# Engineering an antibody Fv against S-adenosylmethionine decarboxylase proenzyme

The target is S-adenosylmethionine decarboxylase proenzyme from Chloroflexota: MNQLEPLGILILKSLGTQILLDLENCNSDILDDIDLIKTILKEAASLSGATIIGETFHKFQPVGVTGVVSIAESHICIHTWPEYSYASVDIFSCGDDFNLETASQIIGERLESTDSFSRVIERGLRDGQSNEDSNK

The starting Fv, numbered sequentially along each chain, is: VH: EVQLVESGGGLVQPGGSLRLSCAASGFPYPLGYAHWVRQAPGKGLEWVASISDVRLTTSYADSVKGRFTISADTSKNTAYLQMNSLRAEDTAVYYCARRVWIFREDGRITNLTYWGQGTLVTVSS VL: DIQMTQSPSSLSASVGDRVTITCRASQSIRRGLAWYQQKPGSAPSLLIYSASNLQSGVPSRFSGSRSGTDFTLTISSLQPEDFATYYCQQSFNIPRLTFGQGTKVEIK

All structures and effects on binding here are computed, and none has been tested experimentally.

## The heavy-chain loops

The first variant, H:Arg55→Phe, is predicted to destabilize the complex severely (H: and L: mark the antibody's heavy and light chains; target residues have no prefix). The arginine forms a salt bridge with Asp33 and lies against Leu36, whereas the variant cannot be placed reliably. A rigid aromatic ring may fit poorly here. The starting design remains the incumbent.

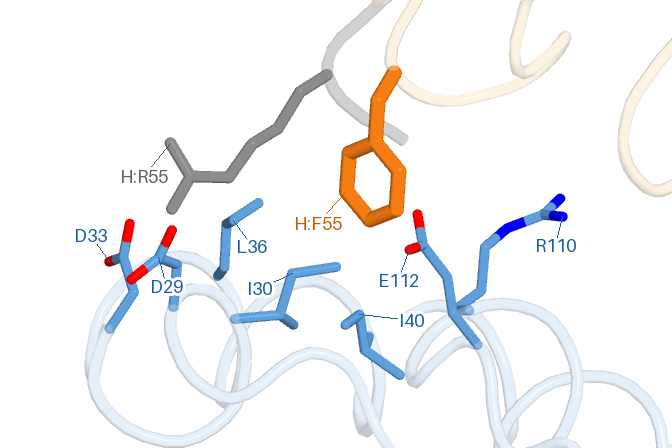
H:Arg55→Phe overlaid on the incumbent's pose near Asp33 and Leu36, with the old side chain gray, the new one orange and target residues blue. Each close-up shows one of several predicted models, with close polar atoms joined by dashes; the text counts only contacts that most of the models share.

After H:Gly32→Thr/H:Asn111→Lys, predicted affinity is far lower. In the incumbent, the H:Gly32 backbone hydrogen-bonds to Glu109, and H:Asn111 to the Thr114 backbone. The variant has no dependable pose. Crowding at the glycine is plausible, but either substitution could be responsible.

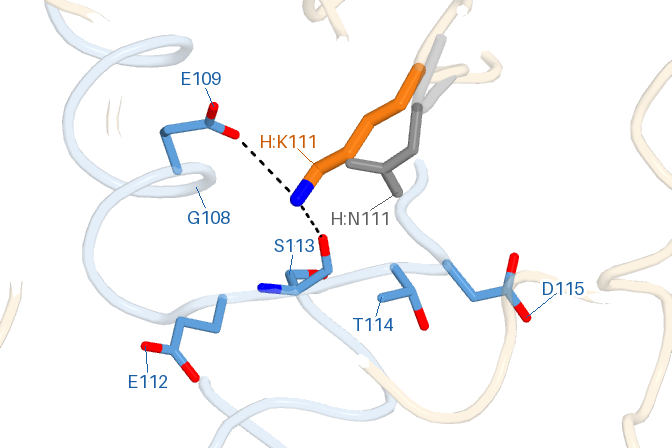
H:Asn111→Lys near Ser113, Thr114 and Asp115.

With H:Leu31→Lys/H:Phe103→Lys/H:Ile109→Tyr, the binder is expected to grip far more loosely. H:Leu31 only grazes the target, but H:Phe103 rests against Ile19, Glu101 and Ser118, and H:Ile109 against Ser116. No convincing complex emerges, perhaps because a charge replaces the ring beside hydrophobic Ile19.

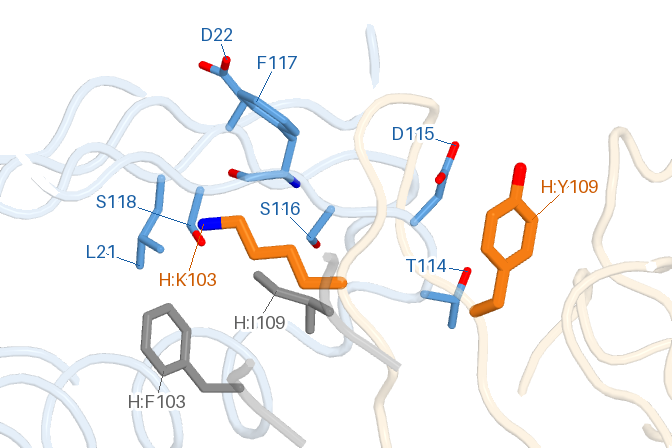
H:Phe103→Lys/H:Ile109→Tyr overlaid on the incumbent's pose near Leu21, Ser116 and Ser118.

The H:Pro30→Leu/H:Gly32→Gln/H:Gly107→Asn variant is predicted to engage much less strongly. The proline sits lightly against Arg110, while the glycines lie beside Glu109 and the Ser116–Ser118 strand. Larger residues could crowd these sites or reshape the loops, though the variant's placement is too uncertain to tell.

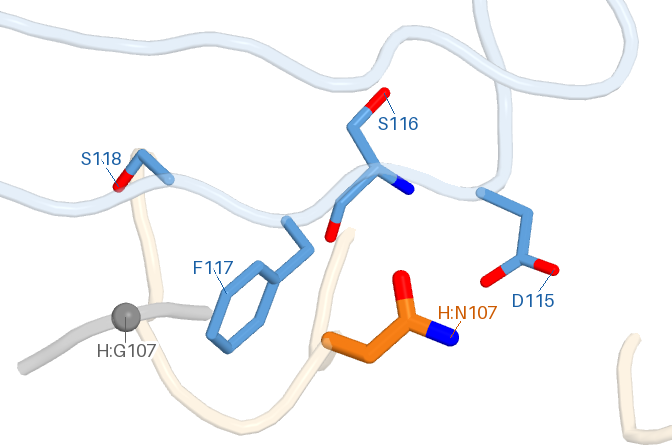
H:Gly107→Asn overlaid on the incumbent's pose beside Ser116, Phe117 and Ser118.

## The Thr114–Ser118 strand

With H:Gly107→Ser/H:Arg108→Lys/H:Ile109→Gln, modeled engagement weakens. H:Ser107 and H:Gln109 make backbone-to-backbone hydrogen bonds with Ser118 and Ser116, respectively. H:Lys108 reaches Asp115 and Phe117, where the arginine has no lasting contact. However, L:Arg30 loses its salt bridge to Asp115, so the lysine may merely displace an existing partner. Added polar contacts need not repay the cost of shedding water.

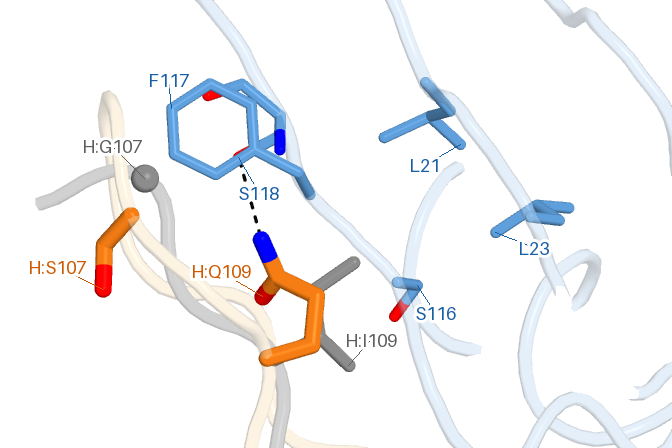
H:Gly107→Ser/H:Ile109→Gln beside Ser116, Phe117 and Ser118.

According to the model, H:Asn111→Ile/L:Gly32→Asn increases binding, and this variant becomes the incumbent. H:Ile111 trades a hydrogen bond to the Thr114 backbone for packing against that residue, which L:Asn32 now brushes too. Threonine's methyl group may suit a nonpolar neighbor, although neither substitution is tested alone. Elsewhere, H:Pro30 gains contact with Leu47 and H:Val54 loses Leu36.

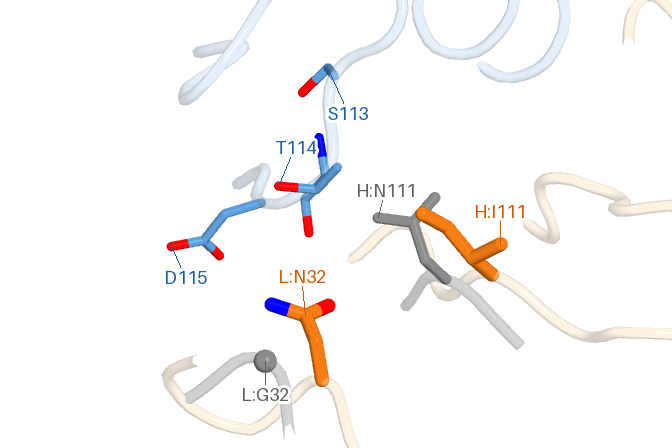
H:Asn111→Ile/L:Gly32→Asn around Ser113, Thr114 and Asp115.

## The helical face

H:Val54→Phe/H:Arg55→Thr/L:Phe92→Tyr is predicted to stabilize the complex and is carried forward. Where valine leans only on Arg110, H:Phe54 also reaches Leu36, Thr39 and Ile40, apparently covering a largely hydrophobic patch. H:Thr55 gives up the arginine's contact with Ile30, so arginine is dispensable in this setting. L:Tyr92 stays against Asn25 and adds a hydrogen bond to it. The credit belongs to the set.

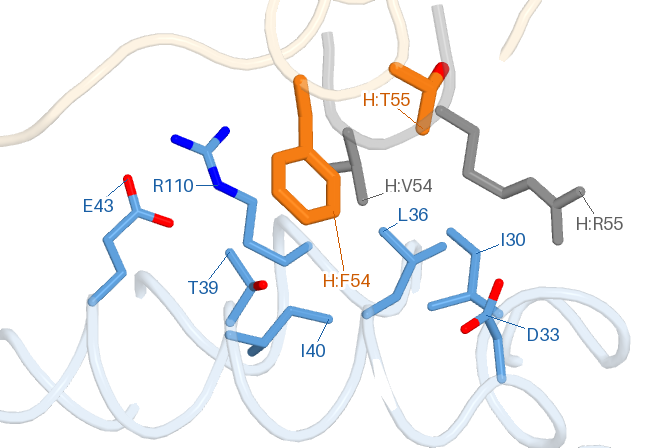
H:Val54→Phe/H:Arg55→Thr near Ile30, Leu36, Thr39, Ile40 and Arg110.

After H:Pro30→Tyr, computed affinity is about the same, so the incumbent stays. Tyrosine keeps the Leu47 contact and adds Ile106, but H:Leu31 loses its backbone hydrogen bond to Arg110, and H:Phe103 its packing against Gln105. The gains and losses may cancel.

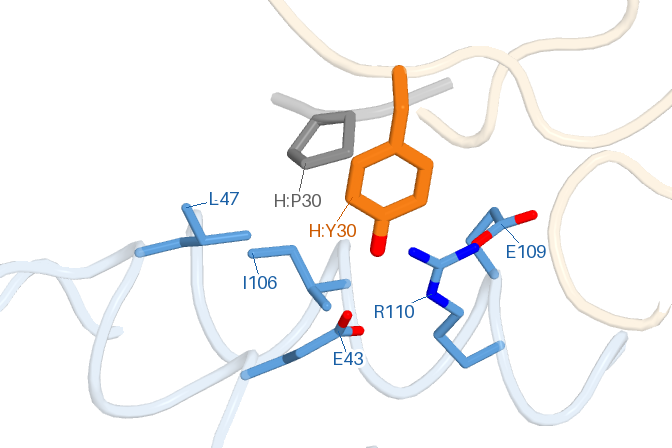
H:Pro30→Tyr near Leu47, Ile106 and Arg110.

## The light chain beside Thr114

Once L:Ser91→Asp is made, the binder is expected to grip more tightly, giving a new incumbent. Both serine and aspartate only skim Thr114, so direct contact does not explain the gain. The effect may be indirect: L:Asn32 now hydrogen-bonds to the Thr114 backbone, H:Arg108 bonds to the Ser116 backbone, and H:Ile109 reaches Leu21.

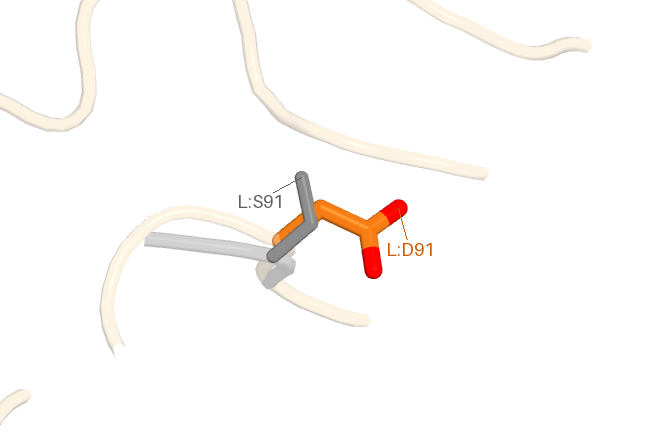
L:Ser91→Asp, with no target residue close enough to be drawn.

## CDR-H3 and the helix around Gln105

The H:Phe54→Leu/H:Trp101→Arg variant is predicted to engage far less strongly. In the incumbent, H:Trp101 lies over Gly108, Glu109 and Glu112 and hydrogen-bonds to the Ser113 backbone. Glycine lets a flat ring approach the helix closely, a fit arginine may not reproduce despite the nearby acids. Leucine may also cover less of the Leu36 patch. Without a credible pose, both remain conjecture.

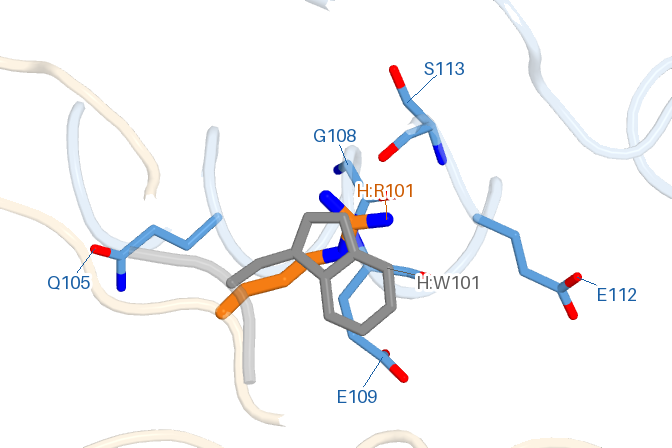
H:Trp101→Arg overlaid on the incumbent's pose near Gly108, Glu109, Glu112 and Ser113.

With H:Pro30→Ser/H:Glu105→Arg/L:Pro95→Lys, modeled engagement strengthens, and all three are kept. H:Glu105 has no steady partner, whereas H:Arg105 forms a salt bridge and a backbone hydrogen bond with Glu101. H:Ser30 exchanges proline's glancing contacts for a backbone hydrogen bond to Gln105, and L:Lys95 just reaches Asn27 and Glu112. H:Arg99 also regains a salt bridge with Glu109. Better charge matching with this acidic surface is a reasonable inference, though no substitution is isolated.

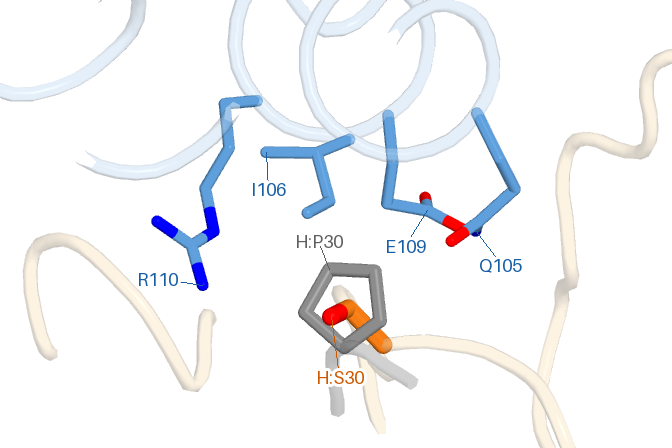
H:Pro30→Ser near Gln105, Glu109 and Arg110.

According to the model, H:Gly32→Asp/H:Arg99→Asp/H:Arg104→Tyr sharply decreases binding. It removes the arginine that holds Glu109 and the Ser113 backbone, along with another at the fringe of Glu101. No trustworthy pose results. Repulsion between Glu109 and the new aspartates is a likely contributor.

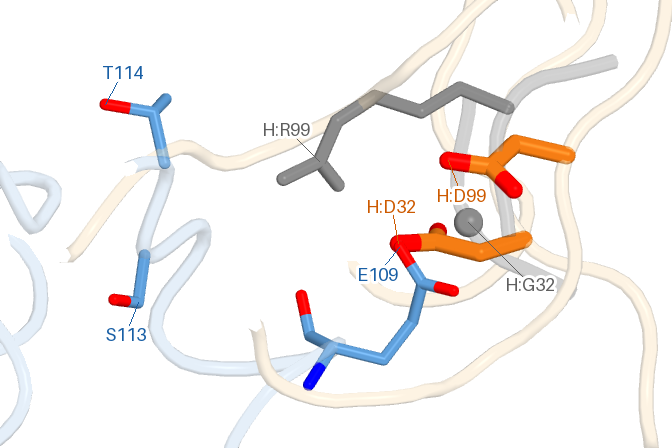
H:Gly32→Asp/H:Arg99→Asp overlaid on the incumbent's pose near Glu109, Ser113 and Thr114.

H:Thr55→Ala/H:Phe103→Tyr is predicted to destabilize the complex greatly. Alanine, like threonine, hardly meets Ile30. Tyrosine retains the ring's contacts with Ile19, Leu21, Glu101 and Ser104 and adds Gln105. Elsewhere, the H:Arg99–Glu109 salt bridge disappears and hydrogen bonds rearrange. A hydroxyl may be costly in this partly hydrophobic site, but the contacts do not clearly account for so large a drop.

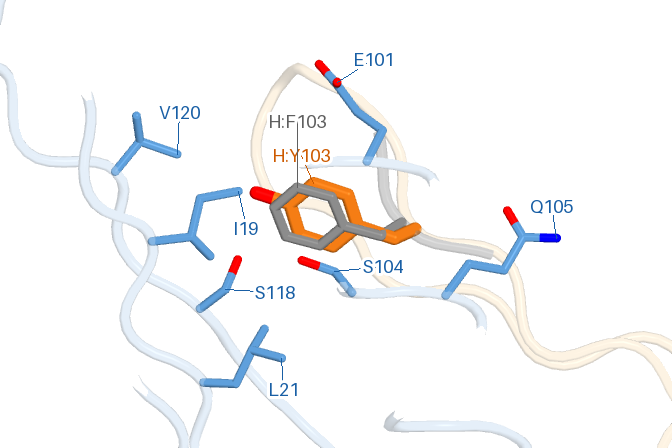
H:Phe103→Tyr among Ile19, Leu21, Glu101, Ser104 and Gln105.

## The surface from Glu112 to Phe117

After H:Leu31→Thr/H:Ile111→Leu/L:Arg31→Met, predicted affinity is lower. H:Thr31 remains peripheral, and H:Leu111 still rests against Thr114. The clearest change is at L:Arg31, which pairs with Asp115 and lies against Phe117, while methionine does neither. That loss is the leading suspect, although H:Ser30 and H:Arg99 also lose hydrogen bonds.

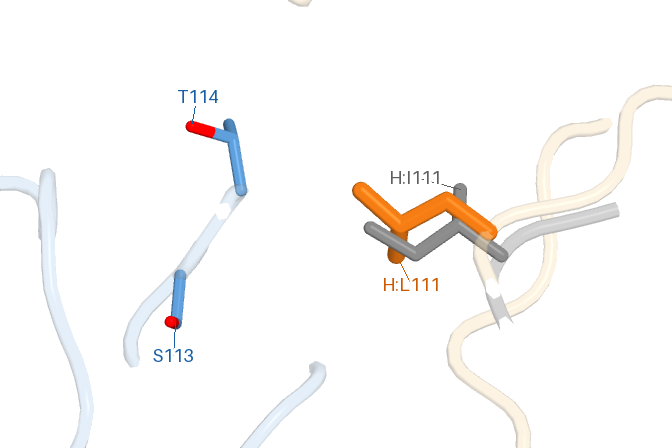
H:Ile111→Leu beside Ser113 and Thr114.

Once H:Tyr33→Glu is made, the binder is expected to grip far more loosely. Tyrosine both lies against Glu112 and hydrogen-bonds to it, while the variant finds no well-defined placement. Glutamate probably costs twice over, removing the ring and setting one negative charge beside another.

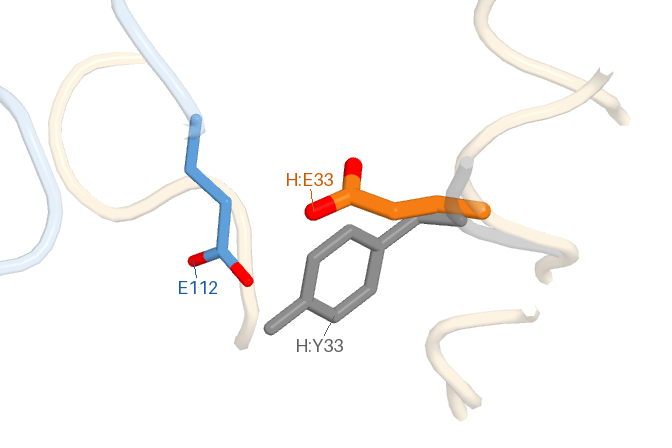
H:Tyr33→Glu overlaid on the incumbent's pose beside Glu112.

## The whole interface

The best design carries H:Pro30→Ser/H:Val54→Phe/H:Arg55→Thr/H:Glu105→Arg/H:Asn111→Ile and L:Gly32→Asn/L:Ser91→Asp/L:Phe92→Tyr/L:Pro95→Lys. It is predicted to bind far better than the starting Fv, with a confidently modeled interface.

Its sequence is: VH: EVQLVESGGGLVQPGGSLRLSCAASGFPYSLGYAHWVRQAPGKGLEWVASISDFTLTTSYADSVKGRFTISADTSKNTAYLQMNSLRAEDTAVYYCARRVWIFRRDGRITILTYWGQGTLVTVSS VL: DIQMTQSPSSLSASVGDRVTITCRASQSIRRNLAWYQQKPGSAPSLLIYSASNLQSGVPSRFSGSRSGTDFTLTISSLQPEDFATYYCQQDYNIKRLTFGQGTKVEIK

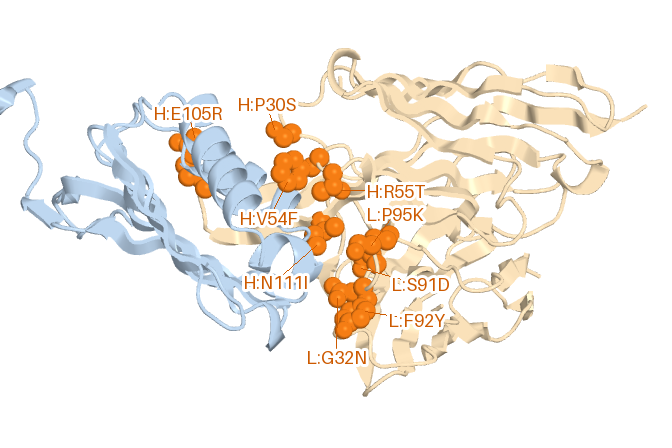
The final complex, with the target pale blue, the binder pale orange and side chains that differ from the start as orange spheres.

The predictions favor an aromatic and hydrophobic core: H:Trp101 over Gly108 and its neighbors, H:Phe103 against Ile19 and Leu21, H:Phe54 on the Leu36–Ile40 patch, and H:Ile109 and H:Ile111 along the strand beginning at Thr114.

Around that core they favor positive charges facing the target's acids, with H:Arg99 at Glu109, H:Arg105 at Glu101, and L:Arg30 and L:Arg31 at Asp115. Neutral hydrogen-bonding side chains suit Glu112 (H:Tyr33) and Thr114 (L:Asn32), while L:Tyr92 covers Asn25. L:Asp91 shows that an acid can help, apparently indirectly.

The predictions argue against phenylalanine at H:55 and glutamate at H:33. Less certainly, because these substitutions come in combinations, they also disfavor enlarging H:Gly32, making H:Trp101 or H:Phe103 more polar, and removing the arginines that pair with Glu109 and Asp115.